# Substitutions in a nanobody against a PepSY domain-containing protein

Target, a PepSY domain-containing protein from Thermaceae: MLEVKEAVRIAMDYIQSLYSEKQLPELRLEEVELTPDNQFWEVTLSFVVREPTAYLSLGEAARTREYKVFRINAETGQVQSMKIRRF

Starting nanobody, numbered sequentially along the chain: QVQLQESGGGLEQPGGSLRLSCATSGVIGQIIERGWYRQAPGKQRELVATFILEGKKEYADFVEGRFTISRDNAKNTVYLQMNGLRPEDTAVYYCHAFILSGSNYPLTDYWGQGTQVTVSS

Predicted structure:
Amino acid sequence: MLEVKEAVRIAMDYIQSLYSEKQLPELRLEEVELTPDNQFWEVTLSFVVREPTAYLSLGEAARTREYKVFRINAETGQVQSMKIRRF
Amino acid sequence: QVQLQESGGGLEQPGGSLRLSCATSGVIGQIIERGWYRQAPGKQRELVATFILEGKKEYADFVEGRFTISRDNAKNTVYLQMNGLRPEDTAVYYCHAFILSGSNYPLTDYWGQGTQVTVSS
């Protein structure tokens, strides 16, 4: 079974394969949890997104965070999904 | 630059106790794990106890409730309280931090110099 560090590294590699560094400002790890059945790691990463409409109101773009949840097979390290998490 | 300073090791009798301390400085980025590993002669370095995201605690199975990890955020210090010591606990204990850098996002392990714990047989 993958360790926490391995699951985090896999999620980081995956998101960086899809986005440039400029598209991932202030990338953070928010959560790492093993599913109750021990079959998957769920790794949550977040990064800043600038909202264009709020930019005009504040003189700078308003900053929000987008959250991506990675489901990673705990035995193989295969990324099963990457999904947006909303609150 | 990240620095980890361990203290508190030494010689103890079976059933005795030791408290290890690790002061952390120079962190730029996000601490993902911070805790303790150990390495006995001829063996691989192995996890003892760690904090994940400065919250959840994780212990190796061999700890069997004998060791407790704790921290003092005001001092940037992590502790390992080691009770019920056994000869097989004899090892060099390393402070460890796993950090996500805020720049180009490398994940890096940082290690202290280590502190010797010896439990007589």
């Amino acid at each position: 079974m993958l360790e926490v560090k391995e699951a985090v590294r896999i999620a980081m590699d995956y998101i960086q394969s899809l986005y440039s560094e400029k598209q991932l400002p202030e990338l953070r790890l928010e959560e790492v949890e093993l599913t109750p059945d021990n079959q998957f790691w769920e790794v949550t990463l977040s990064f800043v997104v600038r909202e264009p409409t709020a930019y005009l109101s504040l003189g700078e773009a308003a900053r929000t965070r987008e959250y991506k949840v990675f489901r990673i097979n705990a035995e193989t390290g295969q990324v099963q999904s990457m999904k947006i998490r909303r609150f | 630059q990240v620095q980890l300073q361990e203290s508190g090791g030494g010689l103890e009798q079976p059933g005795g106790s030791l408290r290890l301390s690790c002061a952390t400085s120079g962190v730029i980025g996000q601490i993902i794990e911070r805790g303790w590993y150990r390495q006995a002669p001829g063996k691989q370095r192995e996890l003892v106890a760690t904090f994940i995201l400065e919250g959840k605690k994780e212990y190796a199975d061999f700890v069997e409730g004998r060791f407790t990890i704790s921290r003092d955020n005001a001092k940037n210090t992590v502790y390992l309280q080691m009770n019920g010591l056994r000869p097989e606990d004899t090892a060099v204990y390393y402070c460890h931090a796993f950090i996500l850098s805020g720049s180009n996002y490398p994940l890096t392990d940082y290690w202290g110099q280590g502190t010797q714990v010896t439990v007589s047989s």

All structures and effects on binding described here were computed, and none was measured.

## L53Y

In the starting design, the first reference, L53 of CDR2 lay against L29 and E31 on a target strand. Tyrosine here was predicted to be very harmful. The candidate had no reliable binding pose, perhaps because the ring was too bulky for the space beside the strand.

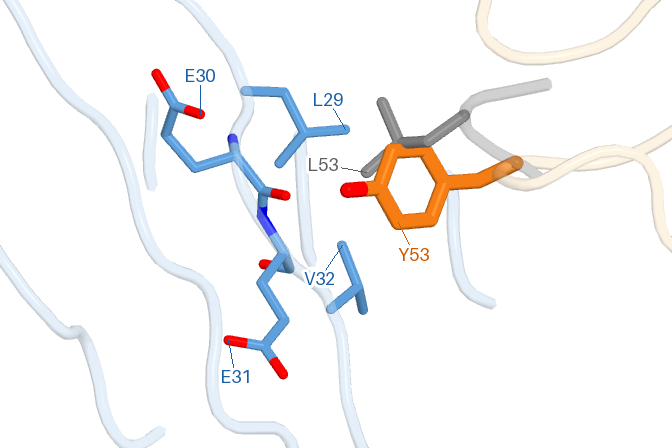
L53Y near target L29, E30, E31 and V32, with the old side chain gray, the new one orange and target residues blue. Here and below, any dashes link polar atoms that lie close in one sampled model; a bond that most other predictions lack is treated as absent in the text.

## Q30V + F98R

Q30 in CDR1 touched target L29 and hydrogen-bonded to its backbone, while F98 in CDR3 rested on target K5. The prediction for this pair was strongly harmful, and the complex could not be placed with confidence. Valine cannot form a side-chain hydrogen bond, and arginine would bring positive charge toward a lysine. Either could have been responsible.

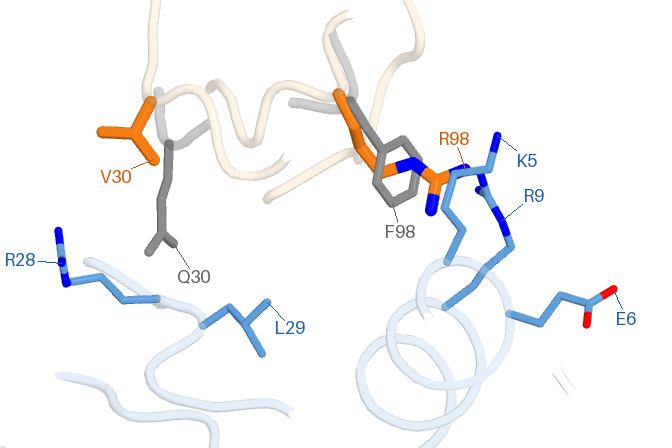
Q30V + F98R overlaid on the earlier pose, near target K5, R9, R28 and L29.

## L100I

CDR3 residue L100 bridged M12 on the target helix and R28 on the strand. Its isomer was predicted to be harmful. I100 kept M12 but lost R28, although binder E33 gained a hydrogen bond to the backbone of target K5. Isoleucine branches closer to the main chain, which may have prevented it from spanning the gap.

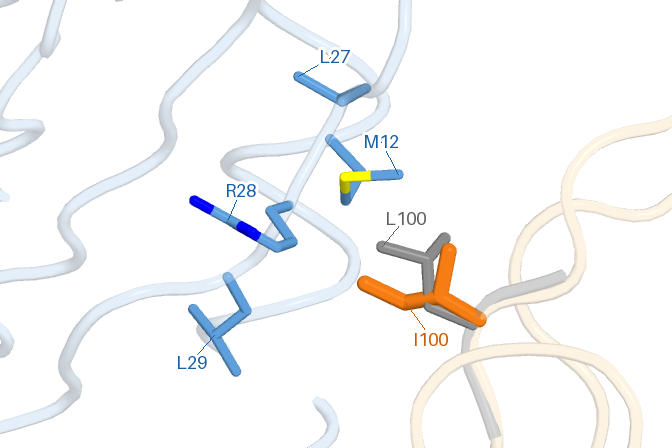
L100I beside target M12, L27, R28 and L29.

## Q30A

This candidate changed only binder Q30, the hydrogen-bond partner of the target L29 backbone. Alanine was predicted to be severely harmful and left the pose uncertain. Shortening this side chain was enough to unsettle the model, suggesting that glutamine anchored CDR1 to the strand.

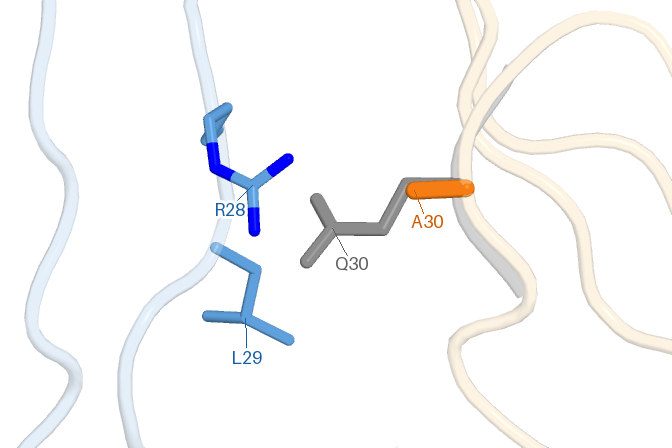
Q30A superimposed on the earlier pose, beside target R28 and L29.

## Y105P

Y105 in CDR3 contacted target M12, L24 and L27 and hydrogen-bonded to the backbone at L24, E26 and L27. Proline was predicted to be helpful, and the candidate became the reference.

P105 made no consistent target contact, and binder N104 lost its backbone hydrogen bond to target E21, while binder P106 settled against target M12. These contacts do not readily explain the gain. Proline restricts the backbone and may have favored a better loop shape.

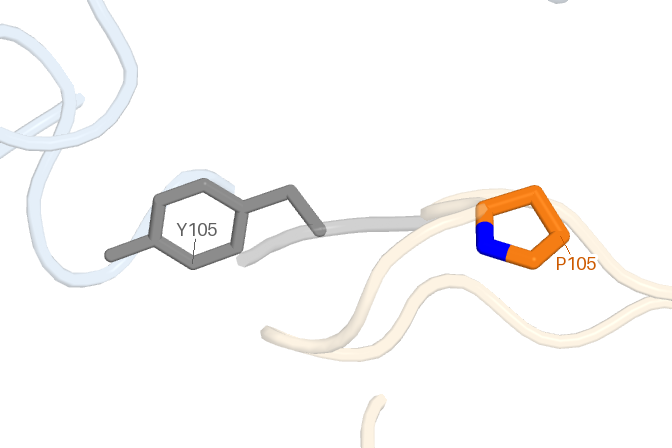
Y105P with the old binder overlaid on the new pose, and no target residue near enough to draw.

## S103R + P105F

Neither S103 nor P105 in CDR3 had a lasting contact with the target. Replacing both was predicted to be harmful. R103 grazed target E21, and F105 spread across target M12, Q16, E21, L24 and L27, but binder P106 left M12. The broader contact may not have compensated for a changed loop shape.

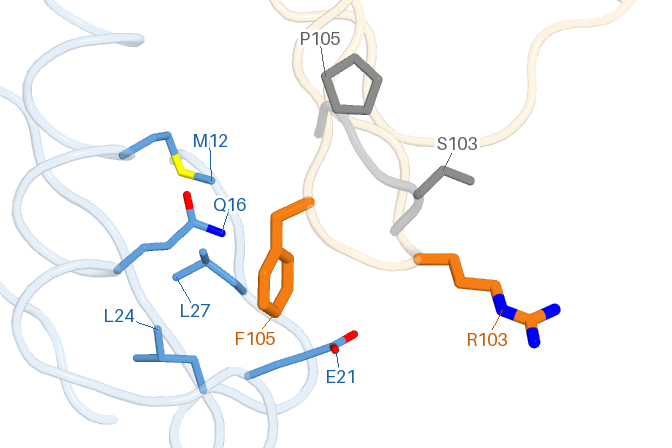
S103R + P105F with the old binder overlaid on the new pose, near target M12, Q16, E21, L24 and L27.

## L100Y + P105F

Binder L100 spanned target M12 and R28, whereas P105 stood clear of the target. Aromatic rings at both positions were predicted to be very harmful. Y100 retained only M12, and F105 found no stable partner. Binder I32 gained target V8, but P106 again lost M12. The broken bridge and the missing proline could both have contributed.

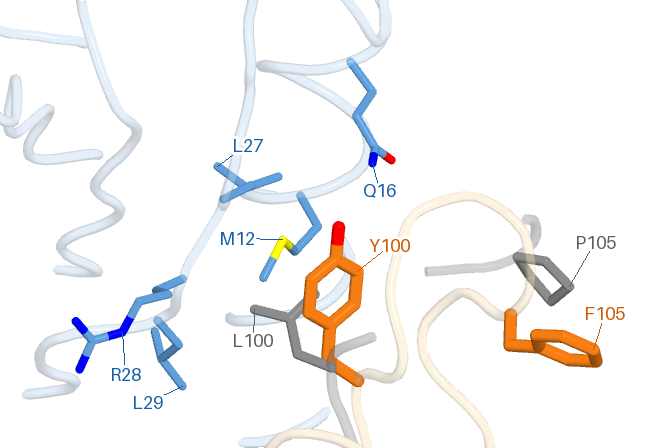
L100Y + P105F near target M12, Q16, L27, R28 and L29.

## E33M + K56R

Binder E33 in CDR1 lay against target K5 and hydrogen-bonded to its backbone. K56 in CDR2 had initially formed a salt bridge with the target's own E33, but had no steady partner in the reference. This pair was predicted to be helpful, and both substitutions were carried forward.

M33 stayed against K5, R56 hydrogen-bonded to the backbone of target V32, and binder L53 regained target E31. Methionine may suit the hydrocarbon stem of lysine, and arginine's longer reach may suit the strand, but their effects were not separated.

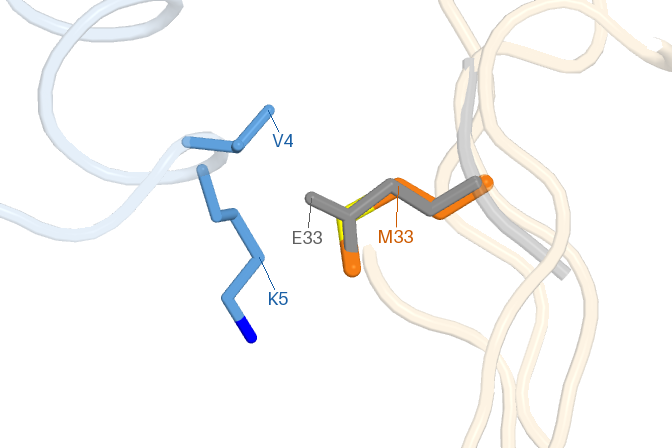
E33M beside target V4 and K5.

## L53P + D109N

Binder L53 covered target L29 and E31, and D109 in CDR3 formed salt bridges with target K5 and R9. The combination was predicted to be highly harmful, with no dependable pose. Proline could have distorted CDR2, while asparagine removed the charge that complemented the basic helix. The damage could not be assigned to either alone.

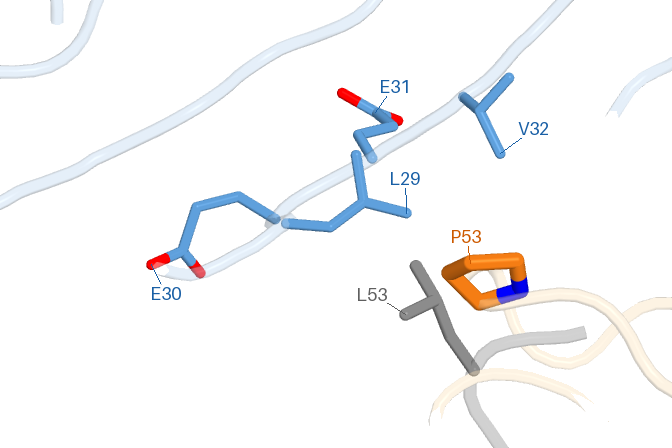
L53P placed on the earlier pose, near target L29, E30, E31 and V32.

## I32L + L100V

I32 in CDR1 touched target L29, and L100 in CDR3 touched target M12 and R28. Though chemically conservative, these substitutions were predicted to be very harmful.

L32 reached target K5 and V8 as well as L29, and binder M33 gained target V4. However, V100 only brushed target V8 and L29, binder I52 lost V4, and binder F98 lost V8 and R9. The altered shapes seem to have disturbed packing across neighboring loops.

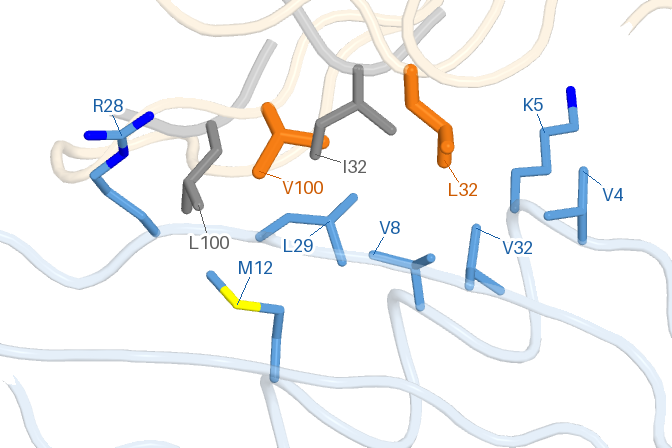
I32L + L100V among target V4, K5, V8, M12, R28, L29 and V32.

## L100Y

Here binder L100, between target M12 and R28, was replaced on its own. The predicted effect was harmful. Y100 kept M12 but exchanged R28 for target L27. Binder I32 picked up target V8, while Q30 also lost R28. As with isoleucine, losing contact with this strand residue was a plausible cost.

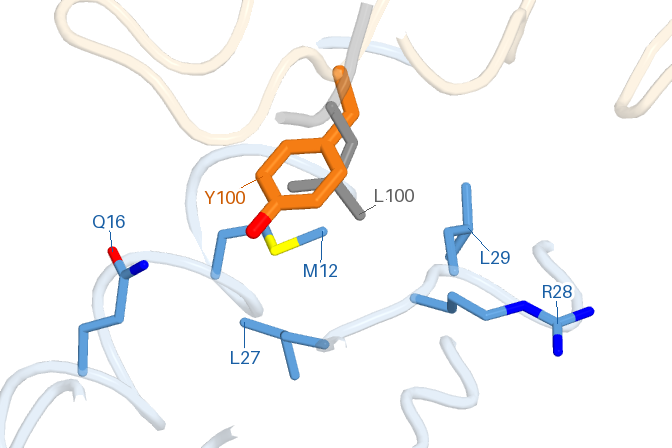
L100Y near target M12, Q16, L27, R28 and L29.

## L107Q

L107 in CDR3 sat against V8, R9 and M12 on the target helix. Glutamine was predicted to be strongly harmful. Q107 held none of these contacts, and binder L53 lost target E31. A polar amide was probably a poor match for a surface formed by valine, methionine and the stem of arginine.

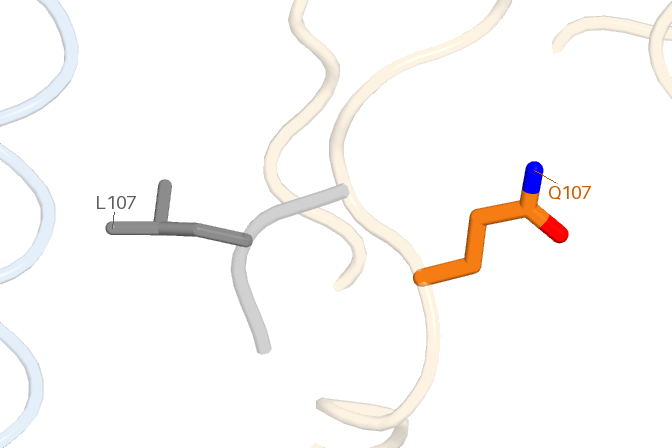
L107Q with the old binder overlaid on the new pose, and no target residue within drawing range.

## P106A + L107E

Binder P106 lightly touched target M12 and Q16, next to L107 on target V8, R9 and M12. Together, the substitutions were predicted to be harmful.

A106 kept the same light contacts. E107 retained R9 and M12 and formed a salt bridge with R9, but lost V8 and approached the like-charged target D13. Binder L53 again lost target E31. Poorer hydrophobic packing and repulsion may have outweighed the salt bridge, although glutamate was not tested alone.

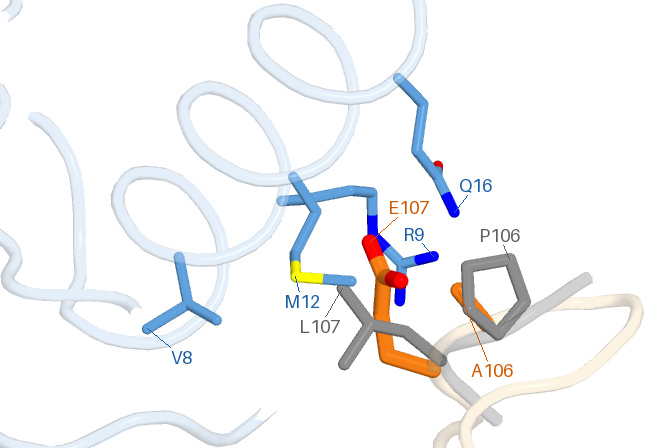
P106A + L107E near target V8, R9, M12 and Q16.

## E58V

E58 in CDR2 made only glancing contact with target V4. Valine was predicted to be harmless but no improvement, so the reference stayed unchanged. V58 had no persistent target contact, consistent with a peripheral position that contributed little.

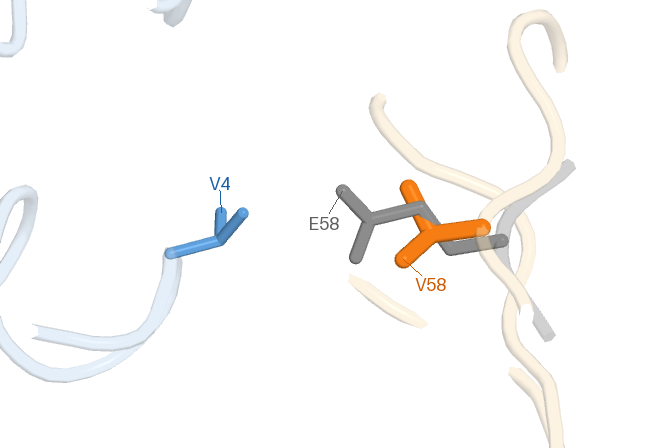
E58V beside target V4.

## I52F + P106T

I52 in CDR2 rested on target V4, and P106 in CDR3 skimmed target M12 and Q16. This candidate was predicted to be about neutral and was not adopted.

F52 extended from V4 to target L29 and V32, while T106 only grazed M12. Binder P105 gained target L27 and a backbone hydrogen bond to target Q16. Meanwhile, binder F98 lost target V8, and D109 no longer packed against target K5. Gains and losses may have canceled.

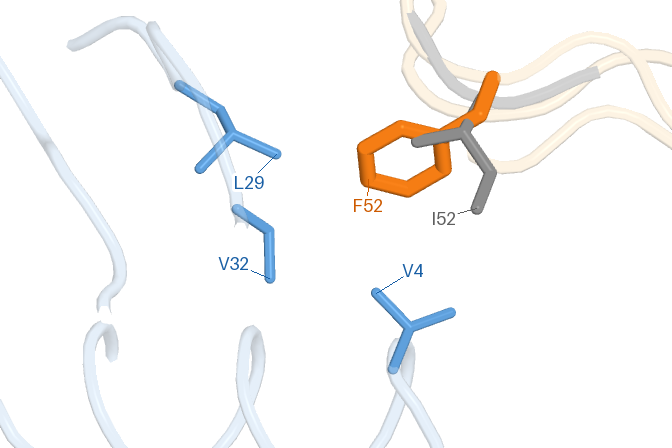
I52F near target V4, L29 and V32.

## L107F

Binder L107, on target V8, R9 and M12, was exchanged for a larger hydrophobic residue. Phenylalanine was predicted to be very harmful. F107 kept R9 and M12 but missed V8, and binder L53 lost target E31. Glutamine and glutamate had also missed V8, suggesting that this site required leucine's shape as well as its hydrophobicity.

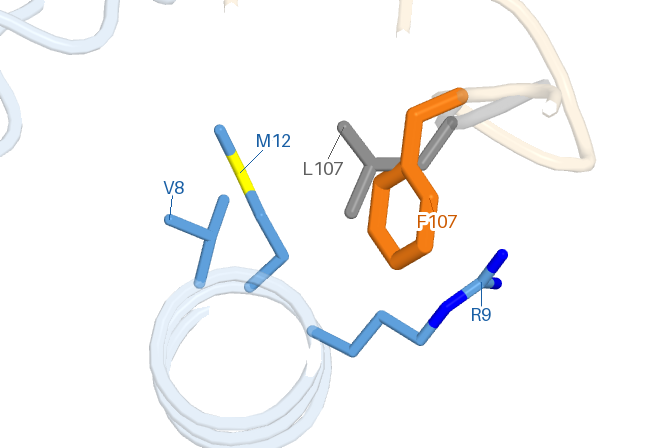
L107F beside target V8, R9 and M12.

## L100F

Phenylalanine replaced binder L100 at its site between target M12 and R28. It was predicted to be harmful. Like tyrosine, F100 touched target M12 and L27, while binder I32 gained target V8 and Q30 lost R28. The resemblance pointed to the ring, more than tyrosine's hydroxyl, as the poor fit.

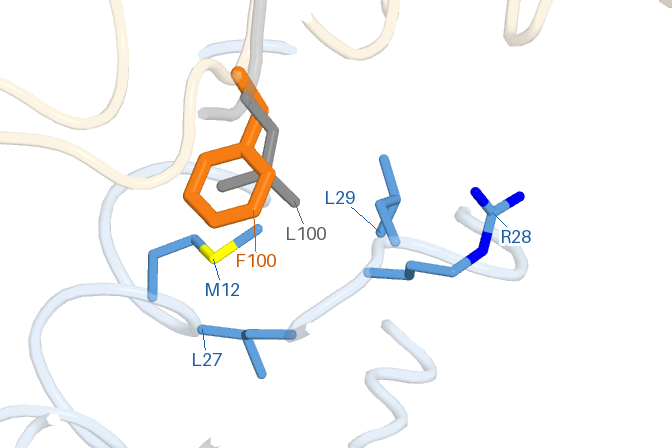
L100F near target M12, L27, R28 and L29.

## Q30G + F98W

Binder Q30 contacted target R28 and L29 and hydrogen-bonded to the L29 backbone. Binder F98 lay across target K5, V8 and R9. A large harmful effect was predicted for the pair.

G30 made no lasting contact. W98 kept phenylalanine's partners, but binder L107 lost V8 and D109 stopped packing against K5. Given the alanine result, losing glutamine may have been sufficient, though tryptophan could also have crowded its neighbors.

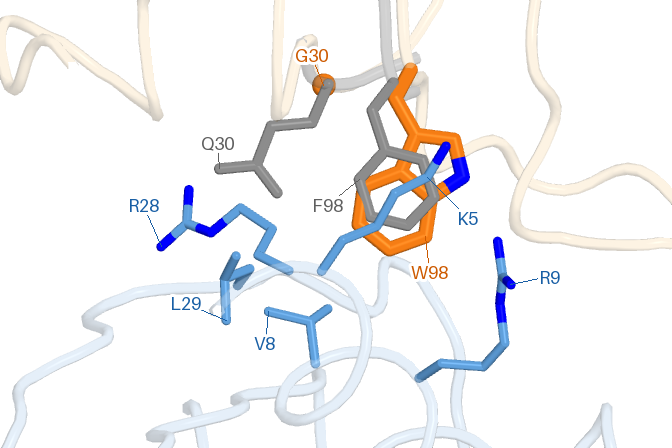
Q30G + F98W near target K5, V8, R9, R28 and L29.

## S103R + P106A

In CDR3, S103 had no regular target partner, and P106 made slight contact with target M12 and Q16. The pair was predicted to be helpful, making this candidate the new reference.

R103 brushed target E21, and A106 brushed M12. The larger change was at binder P105, which now lay against target M12 and L27 and formed a backbone hydrogen bond with Q16. The loop may have seated better, although similar P105 contacts had appeared with I52F + P106T without a net gain. Each substitution had earlier belonged to a harmful pair, showing how little a combined result can say about one member.

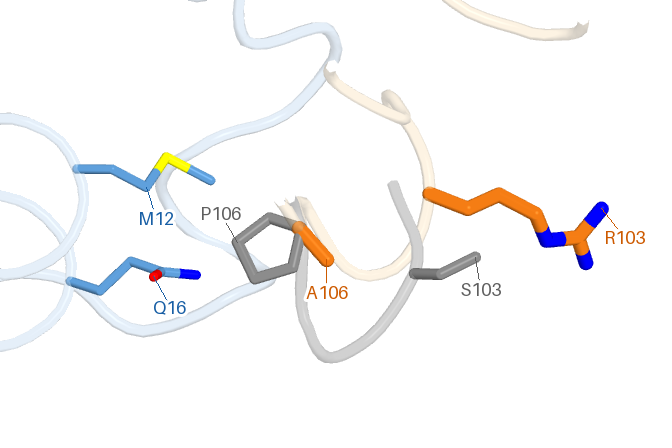
S103R + P106A near target M12 and Q16.

## The resulting design

The best design carried E33M + K56R + S103R + Y105P + P106A. It was predicted to bind far better than the starting nanobody, with a confidently modeled interface.

Final sequence: QVQLQESGGGLEQPGGSLRLSCATSGVIGQIIMRGWYRQAPGKQRELVATFILEGRKEYADFVEGRFTISRDNAKNTVYLQMNGLRPEDTAVYYCHAFILSGRNPALTDYWGQGTQVTVSS

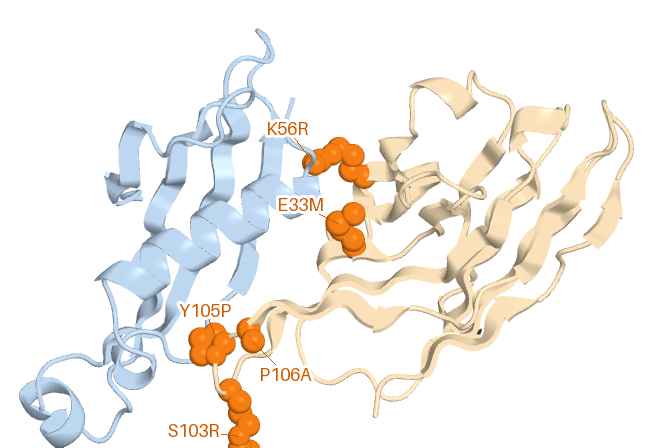
The whole final complex, with the target pale blue, the binder pale orange and the substituted side chains as orange spheres.

## What this target wants from a binder

The predictions favored a binder that held the target's helix and neighboring strand together. On the helix, they favored leucine at binder position 107 against V8, R9 and M12, with F98 across K5, V8 and R9 and an acidic D109 pairing with K5 and R9. The evidence for positions 98 and 109 came only from contacts and paired substitutions. Leucine at binder position 100 bridged target M12 and R28, which no replacement did.

Along the strand, the models favored binder Q30 for its hydrogen bond to the target L29 backbone, with aliphatic I32 and L53 against L29. Methionine at binder position 33 and arginine at 56 were favored as a pair. In CDR3, proline at 105 was preferred, with R103 and A106 adding a joint gain. Binder positions 52 and 58 appeared more tolerant.

The predictions argued against shortening binder Q30, placing tyrosine at 53, using aromatic or beta-branched residues at 100, and putting polar or bulky residues at 107. Extra contacts or a new salt bridge did not ensure better predicted binding when existing packing was lost.